# Shaping a minibinder's interface with a P-loop hydrolase

The target was a P-loop containing nucleoside triphosphate hydrolase protein, or possibly one domain of it: MGKLIVLTGLDGSGTSTVAEHLHMADSGSTKLKSPPFPFSTNRHELDEKLYSVSPASHYLYYLASNVYLSELINDTMSKKDGNVYCVRYFIDTVVSHRAKGVDVAYEYETNLYSIRKPDYIFYLDVEEEERQKRLNLRGRGFLDNQLDDKELLNRFLKEFNSLEGEFIRISTTNRNIDEIVQEIQSYIK

The starting minibinder had 63 residues: MIILGEDTDNMDAEELFDLFLELLSYYGLLNDFSEEEKYKYFRKFKKEVKENIFDEEEFIKSL

This is the structural model for those sequences.
Amino acid sequence: MGKLIVLTGLDGSGTSTVAEHLHMADSGSTKLKSPPFPFSTNRHELDEKLYSVSPASHYLYYLASNVYLSELINDTMSKKDGNVYCVRYFIDTVVSHRAKGVDVAYEYETNLYSIRKPDYIFYLDVEEEERQKRLNLRGRGFLDNQLDDKELLNRFLKEFNSLEGEFIRISTTNRNIDEIVQEIQSYIK
Amino acid sequence: MIILGEDTDNMDAEELFDLFLELLSYYGLLNDFSEEEKYKYFRKFKKEVKENIFDEEEFIKSL
């Protein structure tokens, strides 16, 4: 039976890299990204305009993207017997908006929506100095600088820690990608 | 421009980096480079995409 595996973490933690290597090593798997198309279109303008005027509307936009992505995942897993690796997911939406003061629930099932619960969530942990190095080497967009605000960074960390029982923490600092992939694979049954 | 069926016009750096890794995977090159080399080649990739001069075949040959 295929599993839904989510990679999460702070900006610069390596979610894209780890997900691609997991996908490449797992024949028949699918890799998906949050937010998915069409929610990914014009993302920079939406992030700037929505958040500055209405953090609630910013949350609702990303929530809608998670509900839609959940349906894509359900469709994929109904047609294929392989794992799905998802770069970020509902946990990212909840943590980022809680860190910015939007009081939102971490609930996959409500009267209004249903979001497929992951089989595994891996939180990629990285020391701050290395995270900054990775961001600088990749090049920074507008949102990549938000966690330079130390107060906001601490709130992100606090909100991830409040959900510690929901994920498996994987250290990535100064580790070979093969070692990280093998550790993750050791958890997936 | 369109790379691996994806429109790059509104991608941020993280999305472009993910696409770059997918491109390496497509050509069987994902494991051929150190992390430092991947960042070096990514900066070239990003520049060429941003300037709208990226040519997939010429880029892969240059690696």

The site combined a basic patch (target Lys31, Lys33 and Arg43), a helical face running from target Ser16 to Met24, and a stretch around target Arg138. The binder's acidic first helix reached all three, while its second helix lay by target His21, Leu137 and Arg138.

All structures and binding effects here were computed, not measured. Each variant was built on and compared with the baseline, the best design up to that point.

## The first helix and the basic patch

Introducing tyrosine in place of Asp18, glycine in place of Ser25 and isoleucine in place of binder Arg43 gave a steep decline in predicted binding. No reliable pose emerged. Asp18 had formed salt bridges with target Lys31 and Lys33, and the other two had hydrogen-bonded to target Glu20 and the Leu137 backbone, respectively. Any of these losses could have mattered, and glycine also tends to loosen helices.

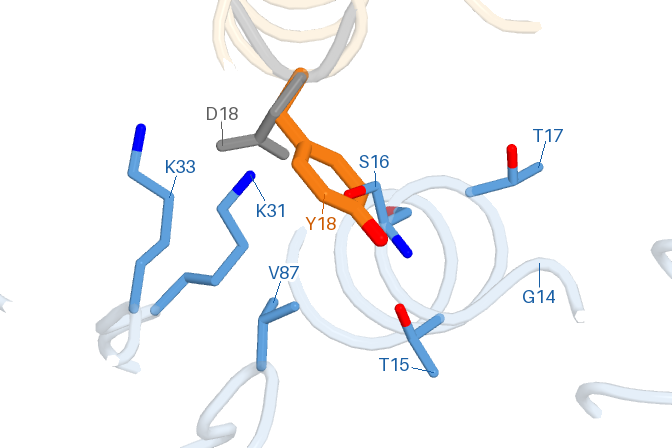
Tyrosine in place of Asp18, overlaid on the earlier pose near target Lys31 and Lys33, with the old side chain gray, the new orange and target residues blue. Only one of the repeated predictions is pictured each time, with dashes for its possible hydrogen bonds; the text counts only contacts that most of the models share.

Introduced together, threonine in place of Glu6, methionine in place of Asp12, serine in place of Glu22 and glycine in place of Phe42 were a major setback for modelled binding. The binder could not be placed with confidence. The three acids had paired with the target's basic patch and Phe42 had rested against target Arg138, so charge pairing and packing probably both suffered.

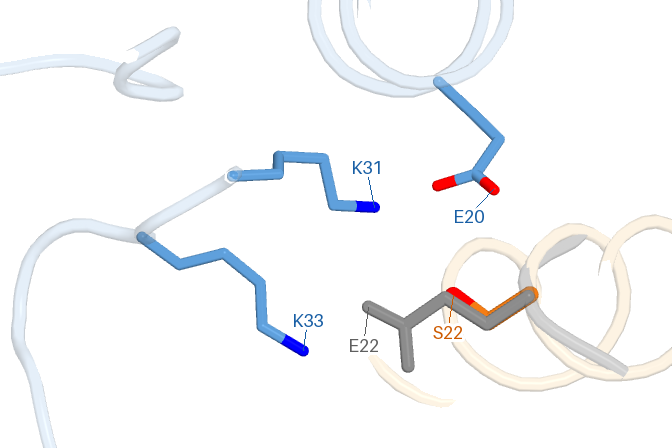
Serine in place of Glu22, overlaid on the earlier pose near target Glu20, Lys31 and Lys33.

The variant with methionine in place of both Glu6 and Leu21, and isoleucine in place of Glu22, was worth a look because it severely impaired predicted binding. Its pose was uncertain. It removed two acidic partners of the target's lysines and reshaped a side chain that had fitted against target Ser16, Thr17 and Glu20.

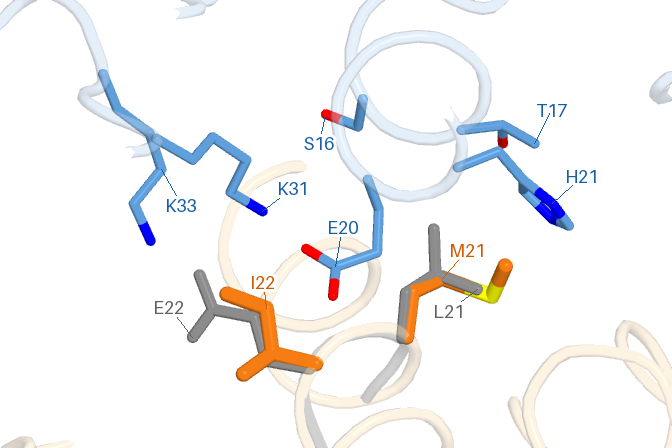
Isoleucine in place of Glu22 and methionine in place of Leu21, overlaid on the earlier pose near target Thr17, Glu20 and Lys31.

With aspartate in place of Glu15, lysine in place of Leu29 and tyrosine in place of Phe42, predicted binding went up, and this became the baseline. The shorter acid kept its salt bridge to target Arg43, the ring stayed against target Arg138, and position 29 still had no lasting contact. Binder Asp12 gained packing against target Arg43, though near the like-charged target Asp47, and binder Glu14 gained a hydrogen bond to target Thr15. The helix may have seated better, but no single substitution could be credited.

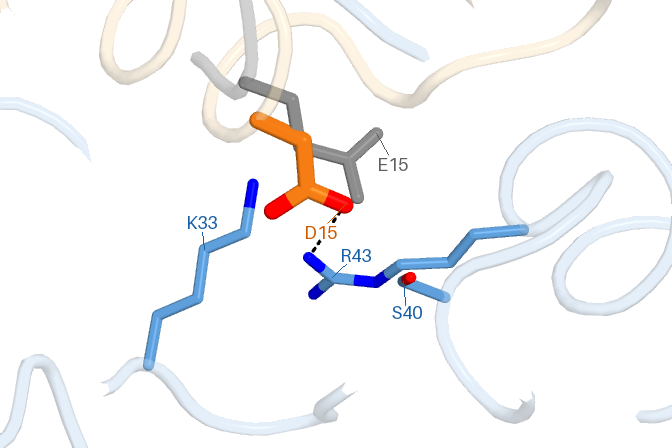
Aspartate in place of Glu15, near target Lys33, Ser40 and Arg43.

## The ends of the first helix and neighbouring positions

Introducing serine in place of both Ala13 and Asp55, asparagine in place of Ser25 and histidine in place of Tyr26 improved computed binding, and all four were carried forward. Where alanine had only grazed the surface, Ser13 hydrogen-bonded to target Asp144. Asn25 kept the hydrogen bond to target Glu20 and also reached target Met24. Positions 26 and 55 made no steady contact, so 13 and 25 seemed the likelier contributors.

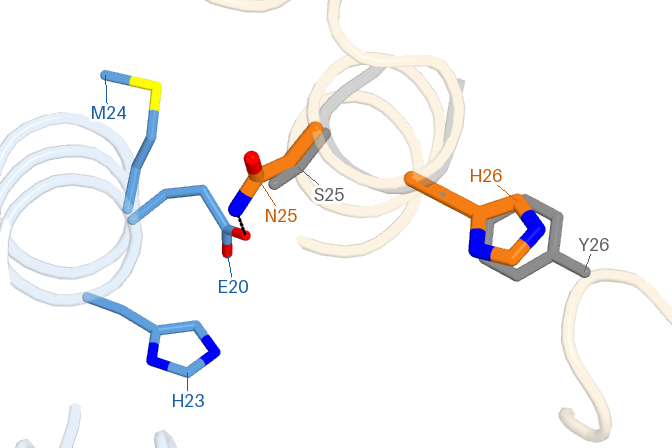
Asparagine in place of Ser25 and histidine in place of Tyr26, near target Glu20, His23 and Met24.

Introduced alone, aspartate in place of Glu14 was roughly neutral for predicted binding and was not kept. It traded a hydrogen bond to target Thr15 and a salt bridge to target Arg88 for a bridge to target Arg138, while approaching the target's acidic Asp144. The new pairing may have offset the losses.

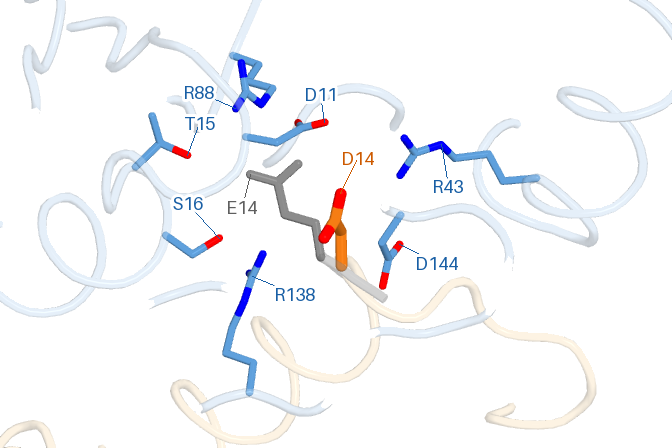
Aspartate in place of Glu14, near target Thr15, Arg88, Arg138 and Asp144.

Glutamine in place of Glu6, arginine in place of Leu30, leucine in place of Lys38 and glutamate in place of Tyr42 deserved attention because together they sharply weakened modelled binding. No dependable pose remained. Leu30 had nestled against target Glu20, His21 and Met24, Lys38 had hydrogen-bonded to that histidine, and Tyr42 had lain against target Arg138. Putting charges at two packing positions was a plausible cause.

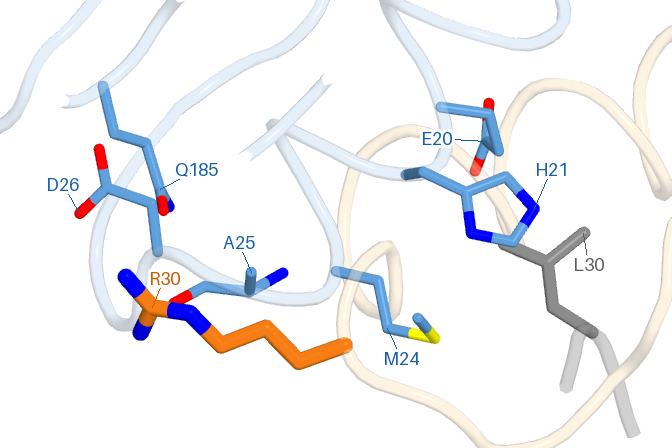
Arginine in place of Leu30, overlaid on the earlier pose near target Glu20, His21 and Met24.

With lysine in place of Phe17, tyrosine in place of Glu22 and serine in place of Leu30, expected binding fell steeply. The pose was unresolved, but lysine would have put a positive charge where a ring had met target Arg138. The variant also gave up the acid paired with target Lys31 and the bulk of Leu30.

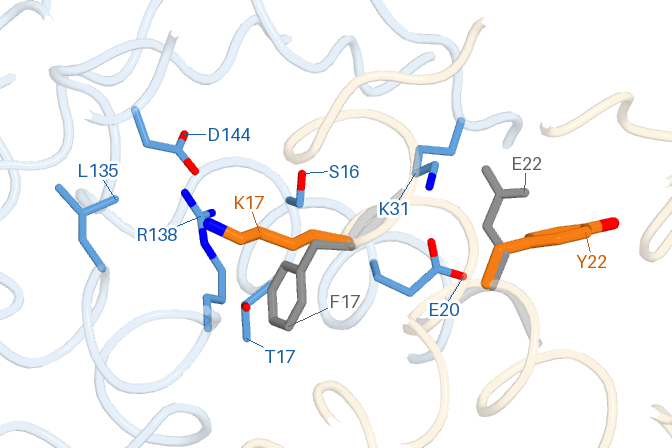
Tyrosine in place of Glu22 and lysine in place of Phe17, overlaid on the earlier pose near target Lys31 and Arg138.

Introducing phenylalanine in place of Asn25 produced a large decline in predicted binding. This substitution alone left the binder without a convincing pose. The ring could not supply asparagine's hydrogen bond to target Glu20 and may have been too large for the space beside target Met24.

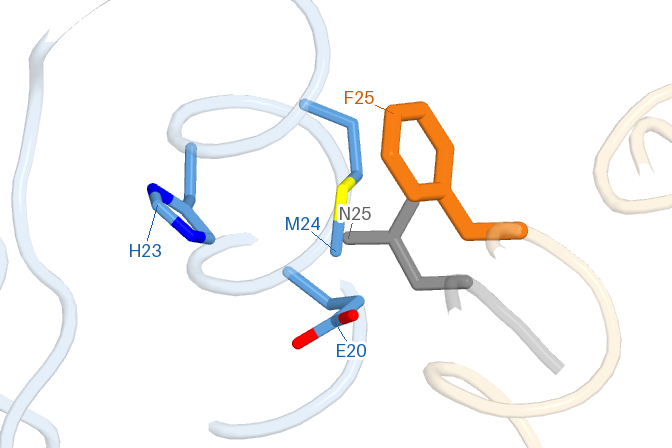
Phenylalanine in place of Asn25, near target Glu20, His23 and Met24.

Introduced as a set, glutamate in place of Asp12, tryptophan in place of Glu14 and lysine in place of Glu22 were a severe setback for computed binding. The original acids had paired with target Arg43, Arg88 and Lys31, respectively. Without a trustworthy pose, the bulk at 14 and the charge reversal at 22 remained only suspects.

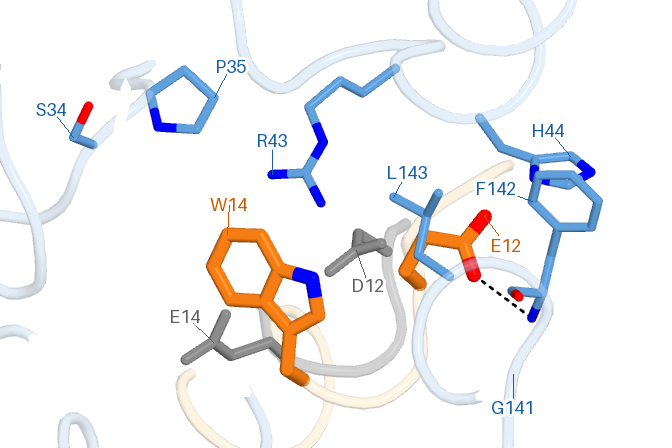
Tryptophan in place of Glu14 and glutamate in place of Asp12, shown with target Arg43, His44 and Phe142.

Leucine in place of Glu14, glutamate in place of Asp15 and aspartate in place of Phe17 merited a look because they greatly impaired predicted binding. Placement was again uncertain. Leucine could not keep the polar contacts with target Thr15 and Arg88. Aspartate might seem a natural partner for target Arg138, but it lacked the broad packing surface of a ring.

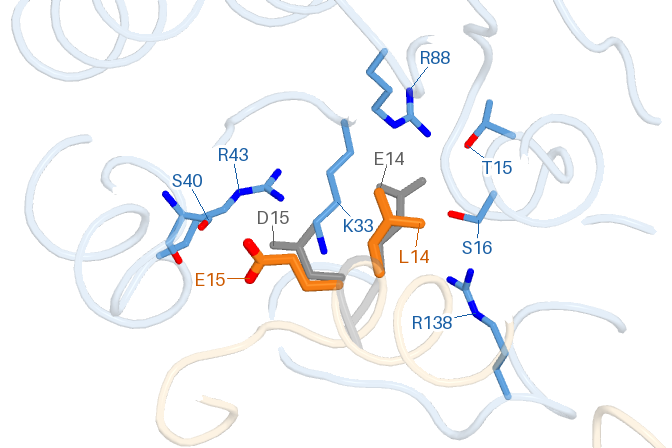
Leucine in place of Glu14 and glutamate in place of Asp15, overlaid on the earlier pose near target Thr15, Arg43 and Arg88.

## The loops and polar contacts

With glutamine in place of Glu6, glutamate in place of Asp9 and lysine in place of Asp32, modelled binding rose, giving a new baseline. The contacts did not explain the gain: position 6 still only brushed target Lys33, and neither Glu9 nor Lys32 touched the target consistently.

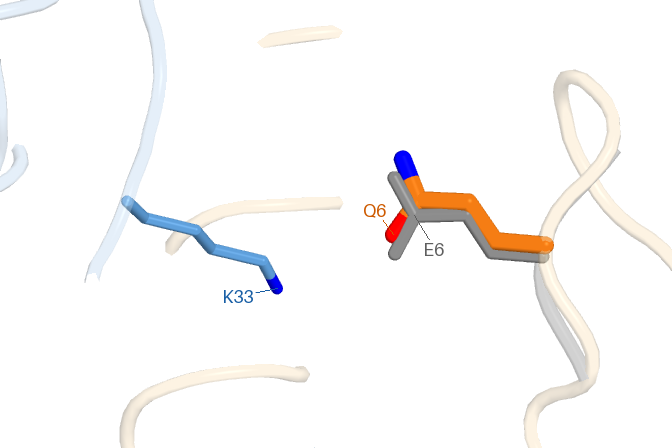
Glutamine in place of Glu6, near target Lys33.

Introducing aspartate in place of Glu9, glutamate in place of Asp15 and methionine in place of Glu22 brought a sharp drop in predicted binding. Met22 still lay against target Lys31 but could not form the salt bridge. Asp15 had by now bridged both target Lys33 and Arg43, whereas Glu15 held only the arginine. Position 9 stayed out of contact, so weaker pairing with the basic patch was the likely cost.

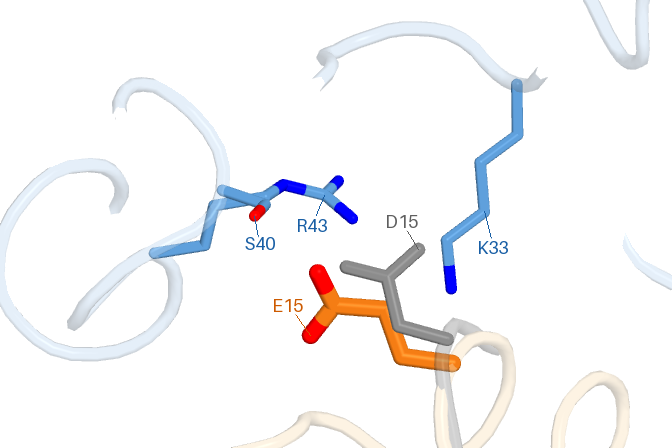
Glutamate in place of Asp15, near target Lys33, Ser40 and Arg43.

Introduced by itself, serine in place of Asn25 was a setback for computed binding. Serine kept the hydrogen bond to target Glu20 and the packing with Glu20 and Met24, and new contacts even appeared elsewhere. The contacts thus gave no clear reason, though asparagine may have filled the space better.

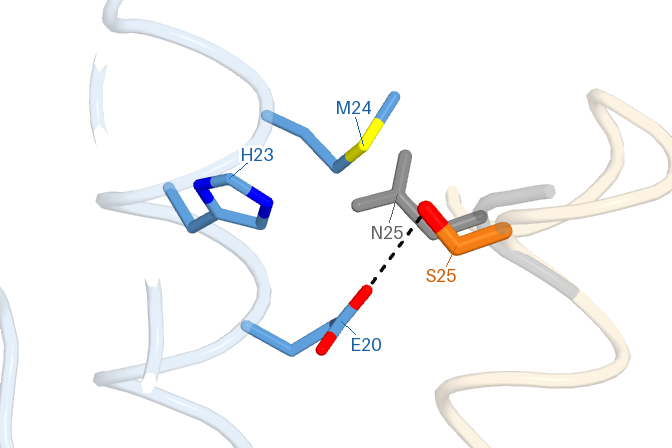
Serine in place of Asn25, near target Glu20, His23 and Met24.

## The second helix and its surroundings

Tyrosine in place of both Gln6 and Lys38, aspartate in place of Ser13 and phenylalanine in place of Tyr42 were worth examining because together they hardly moved predicted binding. Hydrogen bonds to target Asp144 and His21 disappeared, Asp13 settled against target Gly139, and binder Asp12 switched from target Arg43 to His44. Phe42 still met target Arg138. Gains and losses may have cancelled, and the baseline stood.

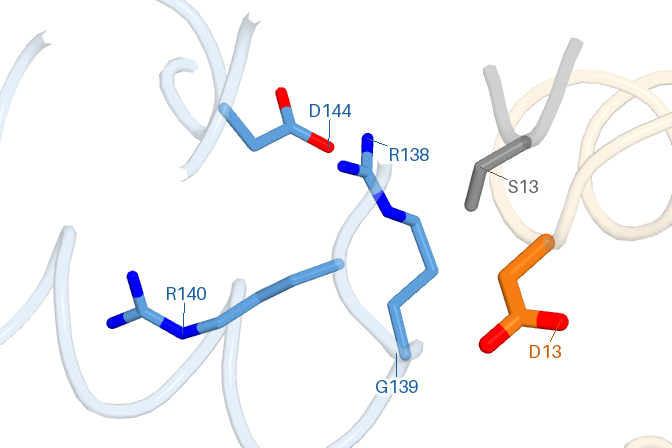
Aspartate in place of Ser13, near target Gly139 and Asp144.

With phenylalanine in place of Lys38, predicted binding went up greatly, and this became the baseline. Yet the hydrogen bond to target His21 was lost, and the ring found no steady target partner. Elsewhere, binder Asp12 engaged target His44 and left the like-charged target Asp47, while Ser13 met target Gly139. The benefit was perhaps indirect, through the binder's own packing or seating. Tyrosine and leucine here had brought no net gain, but their accompanying substitutions could have masked one.

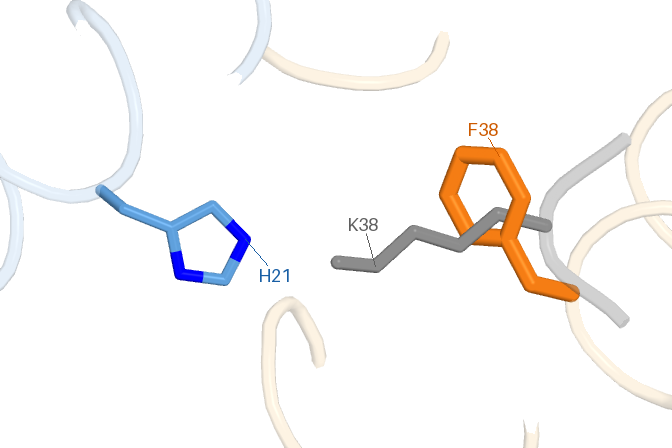
Phenylalanine in place of Lys38, shown with target His21.

Introducing tyrosine in place of Phe17, phenylalanine in place of Tyr42 and aspartate in place of Ser55 gave no real shift in modelled binding, and none was retained. Tyr17 gained a hydrogen bond to target Thr17 while position 42 lost one to the target's Arg138 backbone, possibly an even trade. Both rings stayed against that arginine, and position 55 remained out of contact.

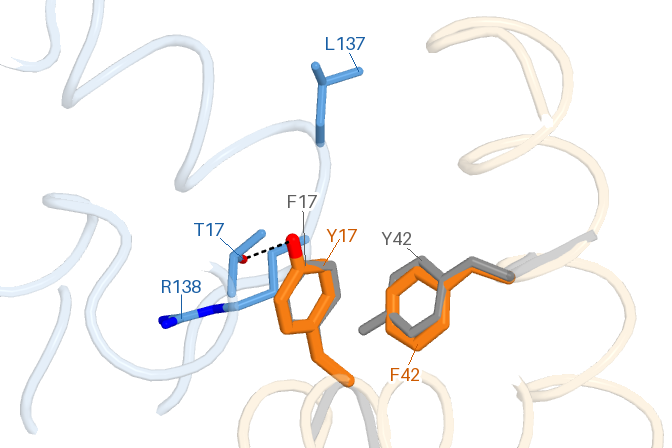
Tyrosine in place of Phe17 and phenylalanine in place of Tyr42, near target Thr17, Leu137 and Arg138.

## The whole interface

The best design was the baseline that gained Phe38, predicted to bind far better than the start and with a confidently modelled interface. It also carried Gln6, Glu9, Ser13, Asp15, Asn25, His26, Lys29, Lys32, Tyr42 and Ser55.

Its sequence was: MIILGQDTENMDSEDLFDLFLELLNHYGKLNKFSEEEFYKYYRKFKKEVKENIFSEEEFIKSL

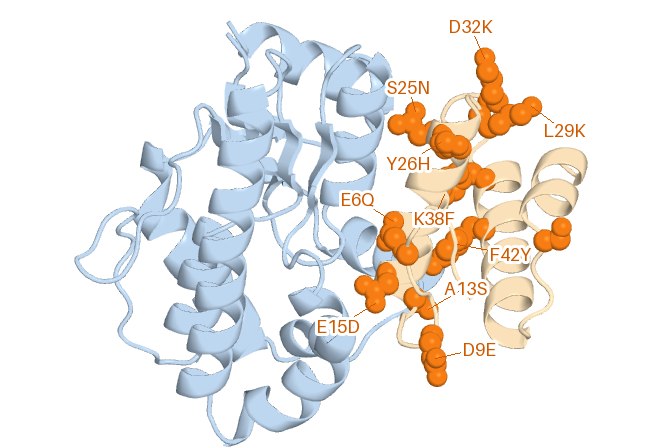
The final complex, with the target pale blue, the binder pale orange and side chains that differ from the start as orange spheres.

The predictions favored acids at binder positions 14, 15, 18 and 22, facing target Arg43, Lys33 and Lys31. Every variant that replaced Glu22 fared far worse, although none changed it alone. They also favored phenylalanine or tyrosine at 17 and 42 against target Arg138, and leucines at 21 and 30 against the target's helical face, again on evidence from combined substitutions.

Single substitutions gave the clearest preferences: asparagine over serine or phenylalanine at 25, beside target Glu20, and phenylalanine over lysine at 38, despite its lack of steady target contact. The predictions argued against removing or reversing the first helix's negative charges, crowding position 25, and putting small or charged side chains at 17, 30 or 42.